Substitutions in a minibinder against a DUF1273 family protein

A threonine on a β-strand sits at the centre of the site on the target, a DUF1273 family protein from Actinomycetes. Both a strand and a loop of the 70-residue starting minibinder meet this residue. All structures here are computed, as is every judgment that a substitution strengthens, weakens or maintains binding; none is measured.

Target sequence: MTTLAVTGYMDLTDDTVPVVRAELDALLAPYASDGLVGLSCIAKGVDSLFAQAVLEAGGRLVVVVPSRDYRKRKVTPDHAAVFDRLTAAASEVLVMPHETATREAYEAANGELLRRADRAGLPVDAVWPEGAARRG

Starting binder: MEIRFTGAEARLSSGRTVDVDEATLEIDDDTGRPKRPTPDFDVDDGDFIIFRFRLPSGAIFIVVAPNRRR

Here is the predicted structure of the unmutated complex.
Amino acid sequence: MTTLAVTGYMDLTDDTVPVVRAELDALLAPYASDGLVGLSCIAKGVDSLFAQAVLEAGGRLVVVVPSRDYRKRKVTPDHAAVFDRLTAAASEVLVMPHETATREAYEAANGELLRRADRAGLPVDAVWPEGAARRG
Amino acid sequence: MEIRFTGAEARLSSGRTVDVDEATLEIDDDTGRPKRPTPDFDVDDGDFIIFRFRLPSGAIFIVVAPNRRR
């Protein structure tokens, strides 16, 4: 079983969408037969393309929603159907305990993606915010 | 806010792959999603970069960021 987490940008051009999707499919393909778990906040754009790719590869999706008001305040009408479909298809949906999608809520959600991907509770190899190898 | 990376593999939208010793991604405070990396890679030929990191658990963290100012 391989766990992958994603964070990516939202404002892909229409021509870029299929290219990013194809790259994500290629990244996931080596892991599809061994059990695949994808973690995503399912923002419009990359996060949702990744979530779709995980499900279509036969993987399990875990969704992290940054705040209680995220669906109402941050999911635009053109993303709402995809957001709802992905949350319904997810094996688990975690709503972070923030009322609104502030910077702190996004930091906490991004941290939750990493924490769940790294079940040992150790920091990732990447330098995370605050300029250290560890988040604390 | 920023995310700093060390030790990653980057896949450019051109299909090229490069090893990245260090990069910084700005995170948009309004969306919580990545902006373009700093320092820039030497790439004029693509709209995005995919970074792949292996976590200590064996898990993989993927970051997809827009490439350069567009």

That threonine is target T7. The binder's last strand pairs with the target backbone from T3 to Y9, using binder I60, I62 and V64. Binder F48 lies against the target helix bearing V20 and E23, while binder R33 reaches from a loop to hydrogen-bond with target T7 and form a salt bridge with target D47. Each step makes substitutions in the running best, initially the starting binder.

1. Substituting F to L at position 5 and F to H at position 53 gives a design that ranks higher and becomes the running best. Both strand positions lie at the margin of the interface. Binder L5 grazes target A126 where the phenylalanine grazed target V127, and binder H53 comes just within reach of target D125, whereas its predecessor had no lasting contact. Such faint contacts do not explain the gain.

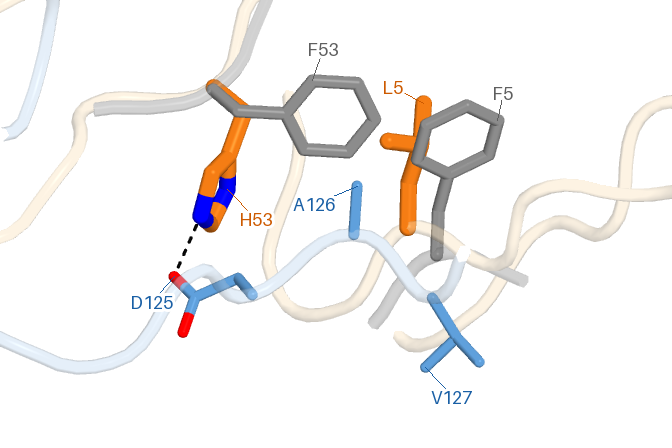
F to L at position 5 and F to H at position 53, with old side chains gray, new ones orange, and target D125, A126 and V127 blue. Each close-up shows one of several predicted models, with close polar atoms joined by dashes; the discussion ignores those that don't recur across predictions.

2. The substitutions I to L at position 3 and F to Y at position 48 are predicted to stabilize the complex, and both are kept. Binder position 3 rests on target W128 before and after. Binder Y48 retains the ring's contacts with target Y9, T16, V19, V20 and E23 and adds a hydrogen bond to that glutamate. A hydroxyl donating to a carboxylate plausibly helps, although its effect is not separated from that of the leucine.

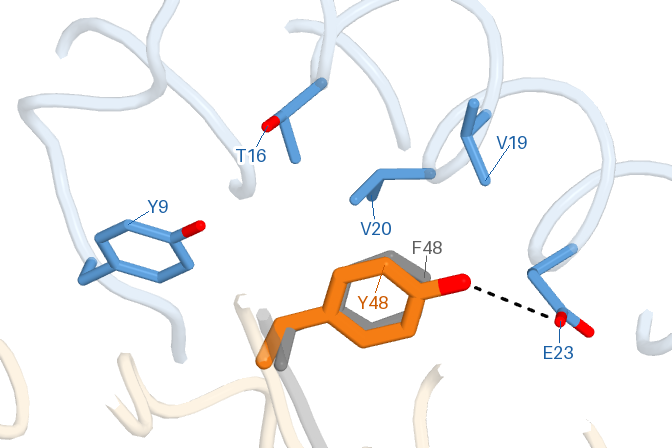
F to Y at position 48, with target Y9, T16, V19, V20 and E23.

3. With E to G at position 2 and S to N at position 57, the design ranks lower and is set aside. In its loop, binder S57 hydrogen-bonds to target D118 and the backbone of target A117. Asparagine keeps only the latter bond and leans on target G121. Binder position 2 stays peripheral, but glycine may loosen its strand, so either substitution could be responsible.

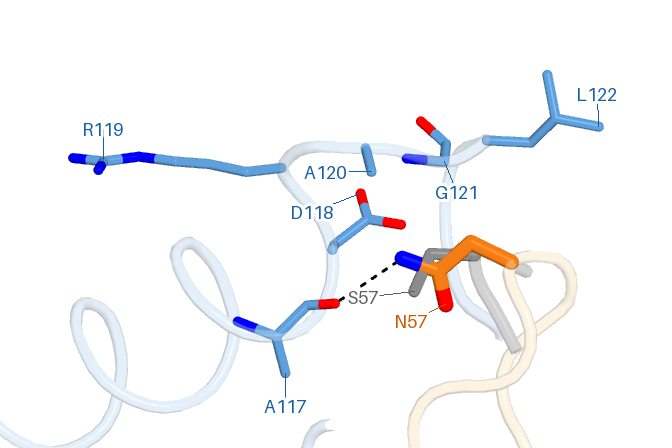
S to N at position 57, with target A117, D118 and G121.

4. Next come P to A at position 37 and A to V at position 65, which are predicted to boost binding and are carried forward. Binder position 37 still makes no persistent contact, and position 65 still only skims target Y9. Elsewhere, binder I62 gains target L4, binder Y48 loses target Y9, and binder S57 loses its bond to target A117. The benefit may lie within the binder, since removing proline and adding valine both tend to favor regular strands.

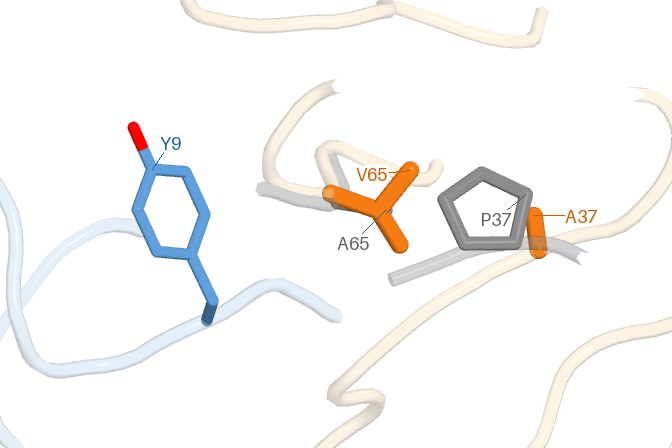
A to V at position 65 and P to A at position 37, with target Y9.

5. Pairing P to D at position 56 with S to N at position 57 leaves the rank about the same, and the running best stands. The binder loop gives up its contacts with target D118: the aspartate only brushes target L122, while the asparagine meets target G121 and bonds to the backbone of target A117. Asparagine is thus tolerated here, suggesting either that glycine contributes to the loss in step 3 or that aspartate compensates.

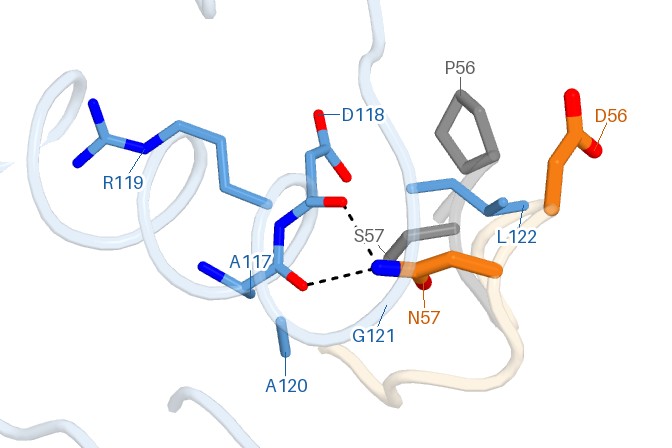
S to N at position 57 and P to D at position 56, with target A117 through L122.

6. The combination of I to N at position 60 and V to F at position 65 is predicted to destabilize the complex greatly and is dropped. Binder I60 lies against target L4 and Y31; asparagine loses the tyrosine contact and the backbone pairing with target T3. Binder F65 settles on target Y9, but binder V64 leaves that ring, and binder R33 loses its bond to target T7. A polar group on a hydrophobic patch probably frays the paired strands, though the bulky phenylalanine may contribute.

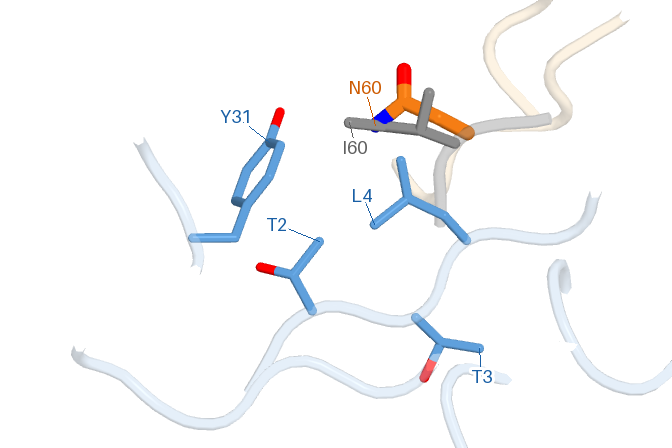
I to N at position 60, with target T3, L4 and Y31.

7. After S to T at position 57 and I to K at position 62, the design ranks far lower, so neither is kept. Threonine still hydrogen-bonds to target D118. Lysine, however, loses the isoleucine's contacts with target L4 and V6 and its backbone pairing with target A5. The binder shifts on the target, and its Y48 no longer bonds to target E23. The likely cause is a charge placed among hydrophobic side chains, where it is poorly solvated.

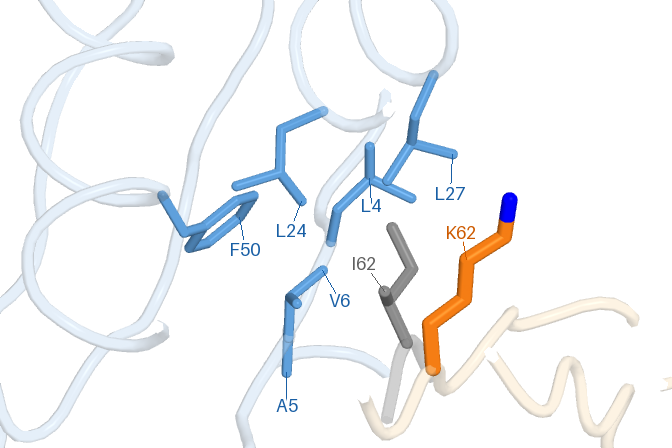
I to K at position 62, with target L4, A5, V6 and L27.

8. Substituting I to L at position 60 and V to L at position 63 is predicted to diminish binding, leaving the running best in place. Binder L60 preserves the backbone pairing and the contacts with target L4 and Y31, and binder L63 still meets target T7. The contacts therefore do not account for the loss. One possibility is that the original β-branched residues hold the strand in shape better than leucine does.

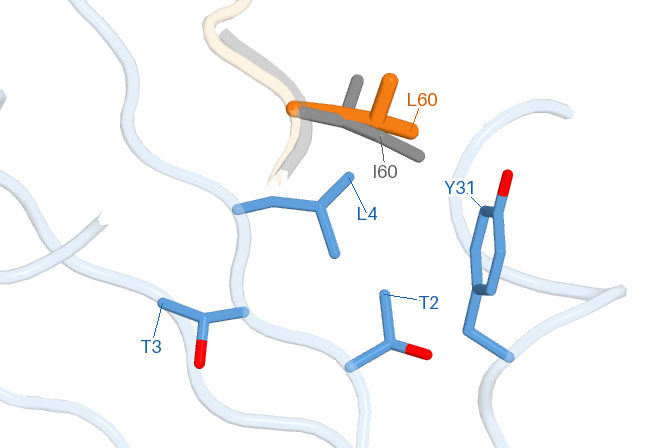
I to L at position 60, with target T3, L4 and Y31.

9. This step combines Y to F at position 48 with A to I at position 59; it ranks lower and is discarded. Removing the hydroxyl removes the hydrogen bond to target E23, consistent with the reading of step 2. Binder I59 still sits against target T3 and A117, but nearby binder L55 and S57 lose contacts with target D118. Crowding by the larger side chain may therefore share the blame.

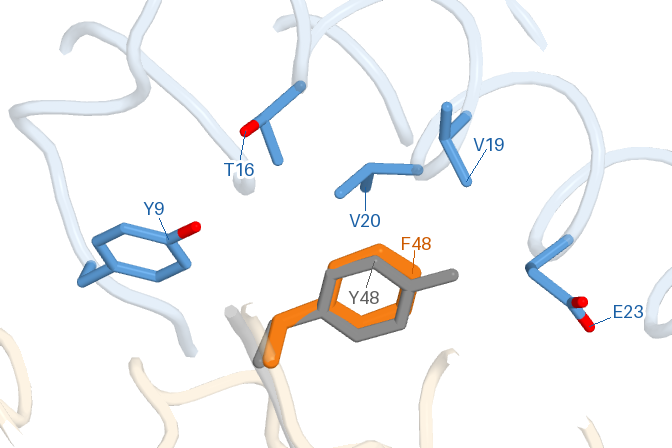
Y to F at position 48, with target T16, V19, V20 and E23.

10. Together, V to S at position 63 and V to M at position 65 are predicted to destabilize the complex and are not retained. Serine adds a hydrogen bond to the backbone of target T7, and methionine lies along target G8 and Y9. Among the losses, binder R11 no longer presses on target E23, nor binder I62 on target L4. The new contacts may not repay the removal of strand-favoring valines.

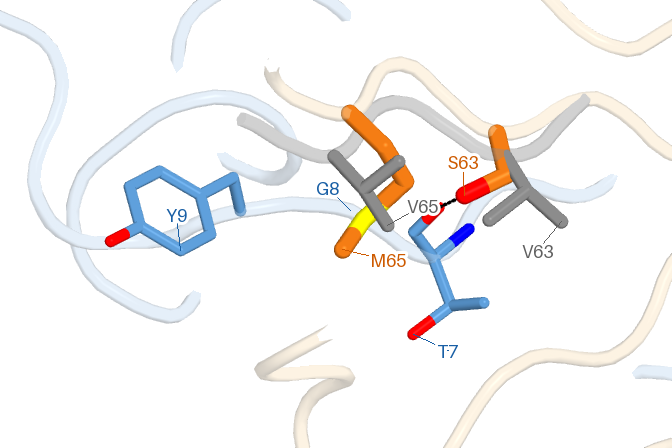
V to S at position 63 and V to M at position 65, with target T7, G8 and Y9.

11. A design with D to E at position 29 and F to W at position 61 ranks lower, and the running best is unchanged. Glutamate preserves the loop's salt bridge to target R103. Tryptophan covers target A5, T7 and L114 as phenylalanine does, and hydrogen-bonds to the threonine. However, binder R33 loses its own bond to target T7, and binder V63 loses contact there too, suggesting that the larger ring displaces its neighbors.

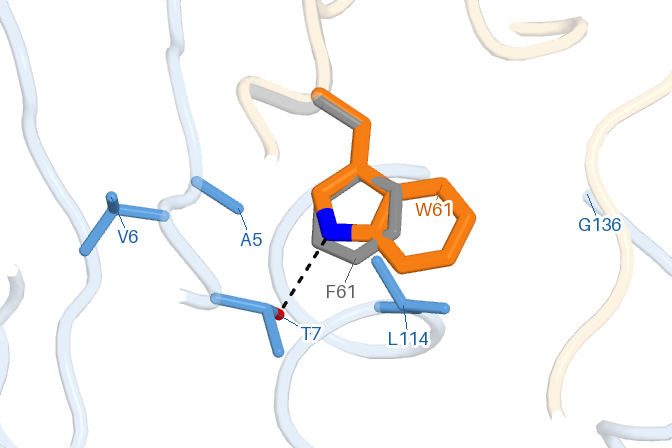
F to W at position 61, with target A5, T7 and L114.

12. With D to S at position 30 and I to V at position 62, predicted binding is essentially unchanged, and the pair is not adopted. Binder position 30 bonds to target K74 and Y106 through its backbone, which serine also supplies. Binder V62 gives up target L4 but maintains the strand pairing and the contacts with target V6 and L27. A smaller hydrophobic, β-branched residue appears sufficient here.

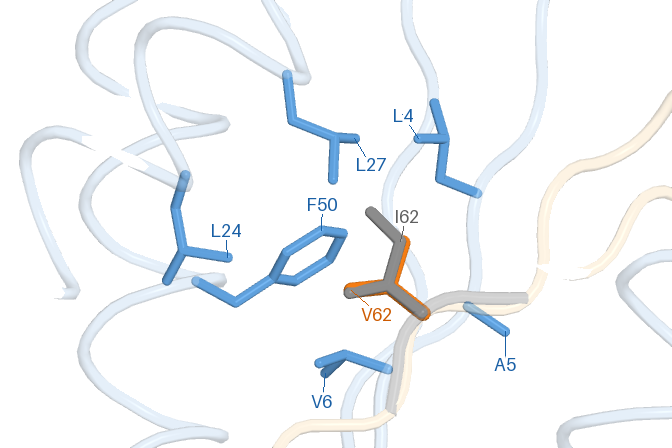
I to V at position 62, with target L4, V6 and L27.

13. The substitutions G to L at position 32 and D to N at position 47 are predicted to diminish binding sharply and are rejected. Binder position 47 only grazes target Y9 and T16 in either form. Binder L32 meets target Y106 and E107 but forfeits the glycine's backbone bond to target N110, while binder D30 loses its bonds to target K74 and Y106. The loop probably depends on glycine's small size or backbone freedom to seat itself.

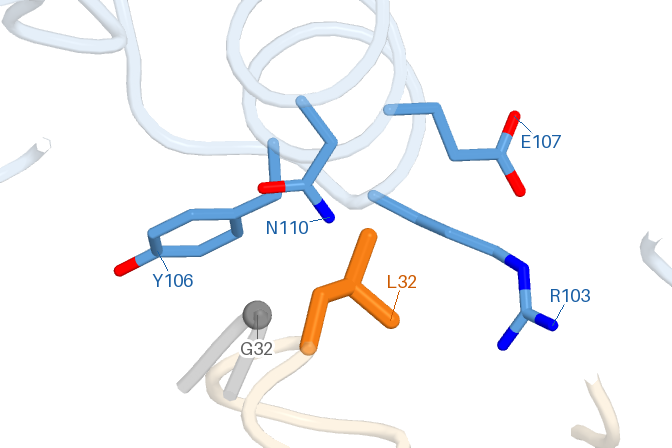
G to L at position 32, with target Y106, E107 and N110.

14. Combining I to F at position 27 with I to V at position 62 ranks higher, giving a new running best. Binder I27 only just reaches target N110, whereas phenylalanine extends from the same strand to rest on target T7. Binder V62 behaves as in step 12, and binder R52 again gains contact with target L27. Since that earlier pair is neutral, the aromatic ring is the likelier source of the gain, although it is not tested alone.

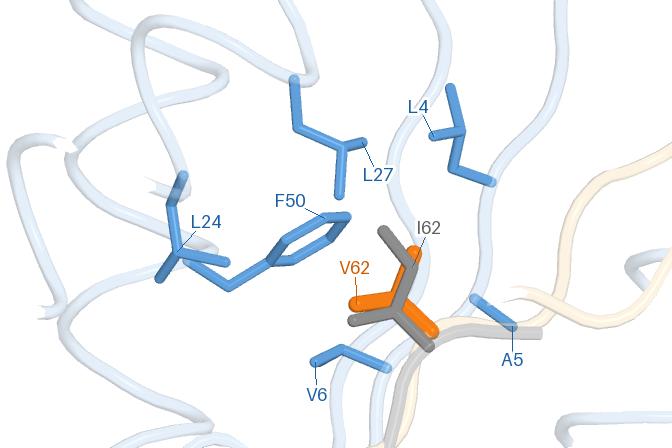
I to V at position 62, with target L4, A5, V6 and L27.

15. Introducing S to Y at position 57 and P to F at position 66 is predicted to destabilize the complex severely, and neither is carried forward. Tyrosine loses the serine's side-chain bond to target D118. At the end of the pairing strand, phenylalanine reaches beyond target Y9 to target L12, T16 and V20. The binder changes position, its Y48 leaving target T16 and its V64 leaving target Y9. Bulk at either end of the strand may lever the interface out of alignment.

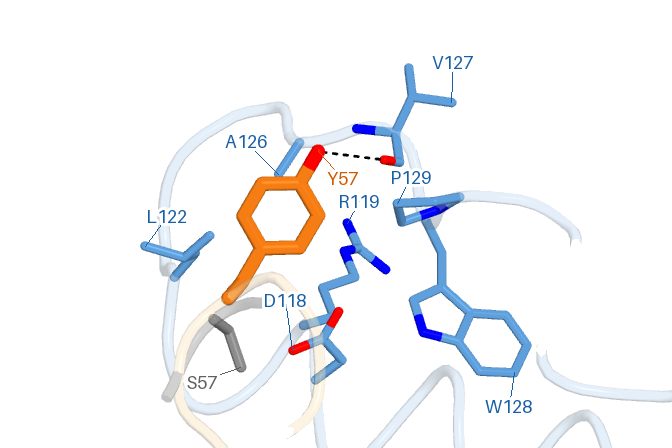
S to Y at position 57, with target D118, R119, L122 and W128.

16. With R to K at position 4 and A to G at position 59, the design ranks about level with the running best, which is retained. Binder position 4 remains positively charged and peripheral. Glycine lacks the methyl group that rests on target T3 and A117, so those contacts fade, and binder R52 loses target L27. These contacts appear to contribute little.

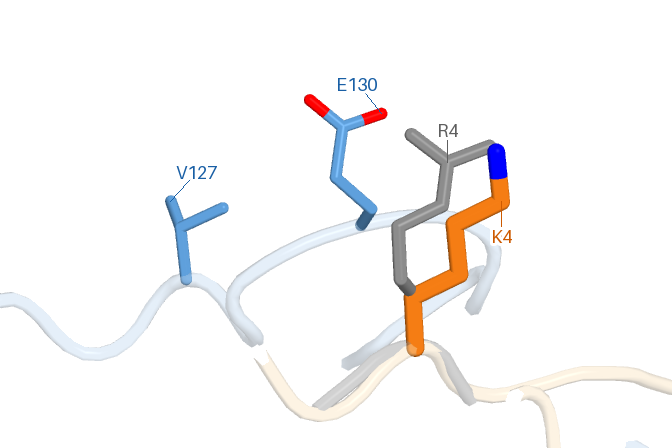
R to K at position 4, with target V127 and E130.

17. The pair I to L at position 60 and V to Q at position 62 ranks far lower and is set aside. Leucine again preserves the isoleucine's contacts. Glutamine keeps the backbone pairing but loses target V6, while binder F61 comes away from target T7. The drop exceeds that in step 8, which shares the leucine, and echoes the lysine in step 7. This suggests that a polar side chain at binder position 62 is costly even when the strands stay paired.

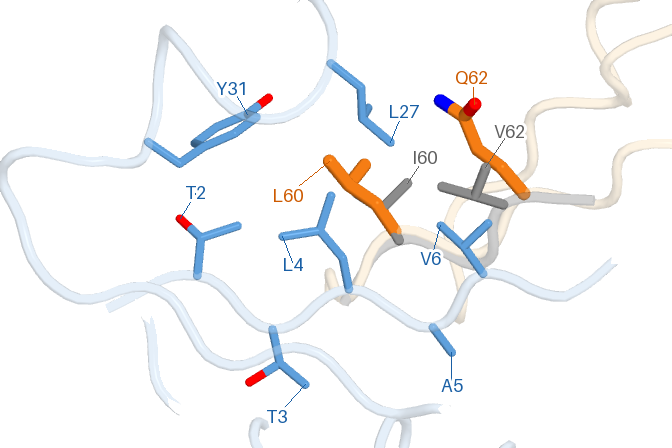
I to L at position 60 and V to Q at position 62, with target L4, V6, L27 and Y31.

18. Substituting E to T at position 2 and T to Y at position 31 is predicted to diminish binding, so the running best stands. Binder position 2 loses its faint contact with target W128. Binder Y31 keeps the threonine's contact with target M10 and adds target K74, but binder R33 loses target C41. The ring may disturb the loop, although replacing binder E2 also accompanies a loss in step 3, leaving the cause unresolved.

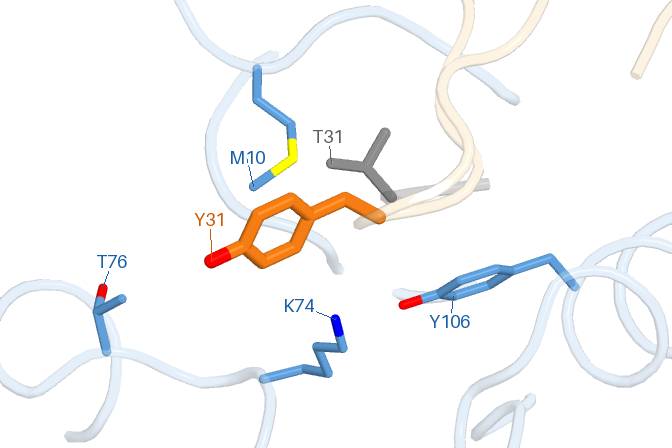
T to Y at position 31, with target M10, K74, T76 and Y106.

The best design overall is the one from step 14, which ranks far higher than the start and has a confidently predicted interface. It accumulates the substitutions of steps 1, 2, 4 and 14, giving binder L3, L5, F27, A37, Y48, H53, V62 and V65.

Final binder: MELRLTGAEARLSSGRTVDVDEATLEFDDDTGRPKRATPDFDVDDGDYIIFRHRLPSGAIFVVVVPNRRR

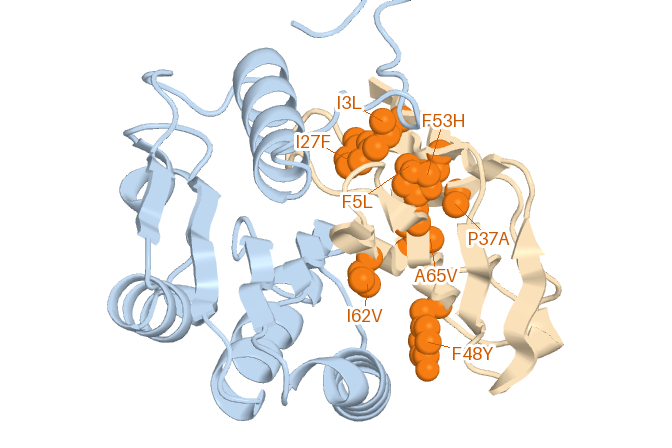
The whole final complex, with the target pale blue, the binder pale orange, and side chains that differ from the start as orange spheres.

Against this target, the predictions favor a binder strand that pairs with target T3 to Y9 through binder positions 60, 62 and 64. Its preferred side chains are hydrophobic and mostly β-branched: isoleucine at 60 against target L4 and Y31, valine or isoleucine at 62 against target V6 and L27, phenylalanine at 61, and valines from 63 to 65. Beside that strand, they favor binder F27 on target T7 and binder Y48, whose ring covers the target helix while its hydroxyl can reach target E23. The favored loop keeps binder G32 close to target N110 and binder R33 paired with target D47.

Because substitutions come in pairs, these individual preferences are inferences, and those for binder R33 and V64 rest on modelled contacts alone. The predictions disfavor polar or charged side chains at binder positions 60 and 62, and added bulk at 31, 32, 59, 61 or the combination of 57 and 66. They favor side chains that fit without disturbing the paired strands or the arginine loop over larger ones that gain contacts at their neighbors' expense.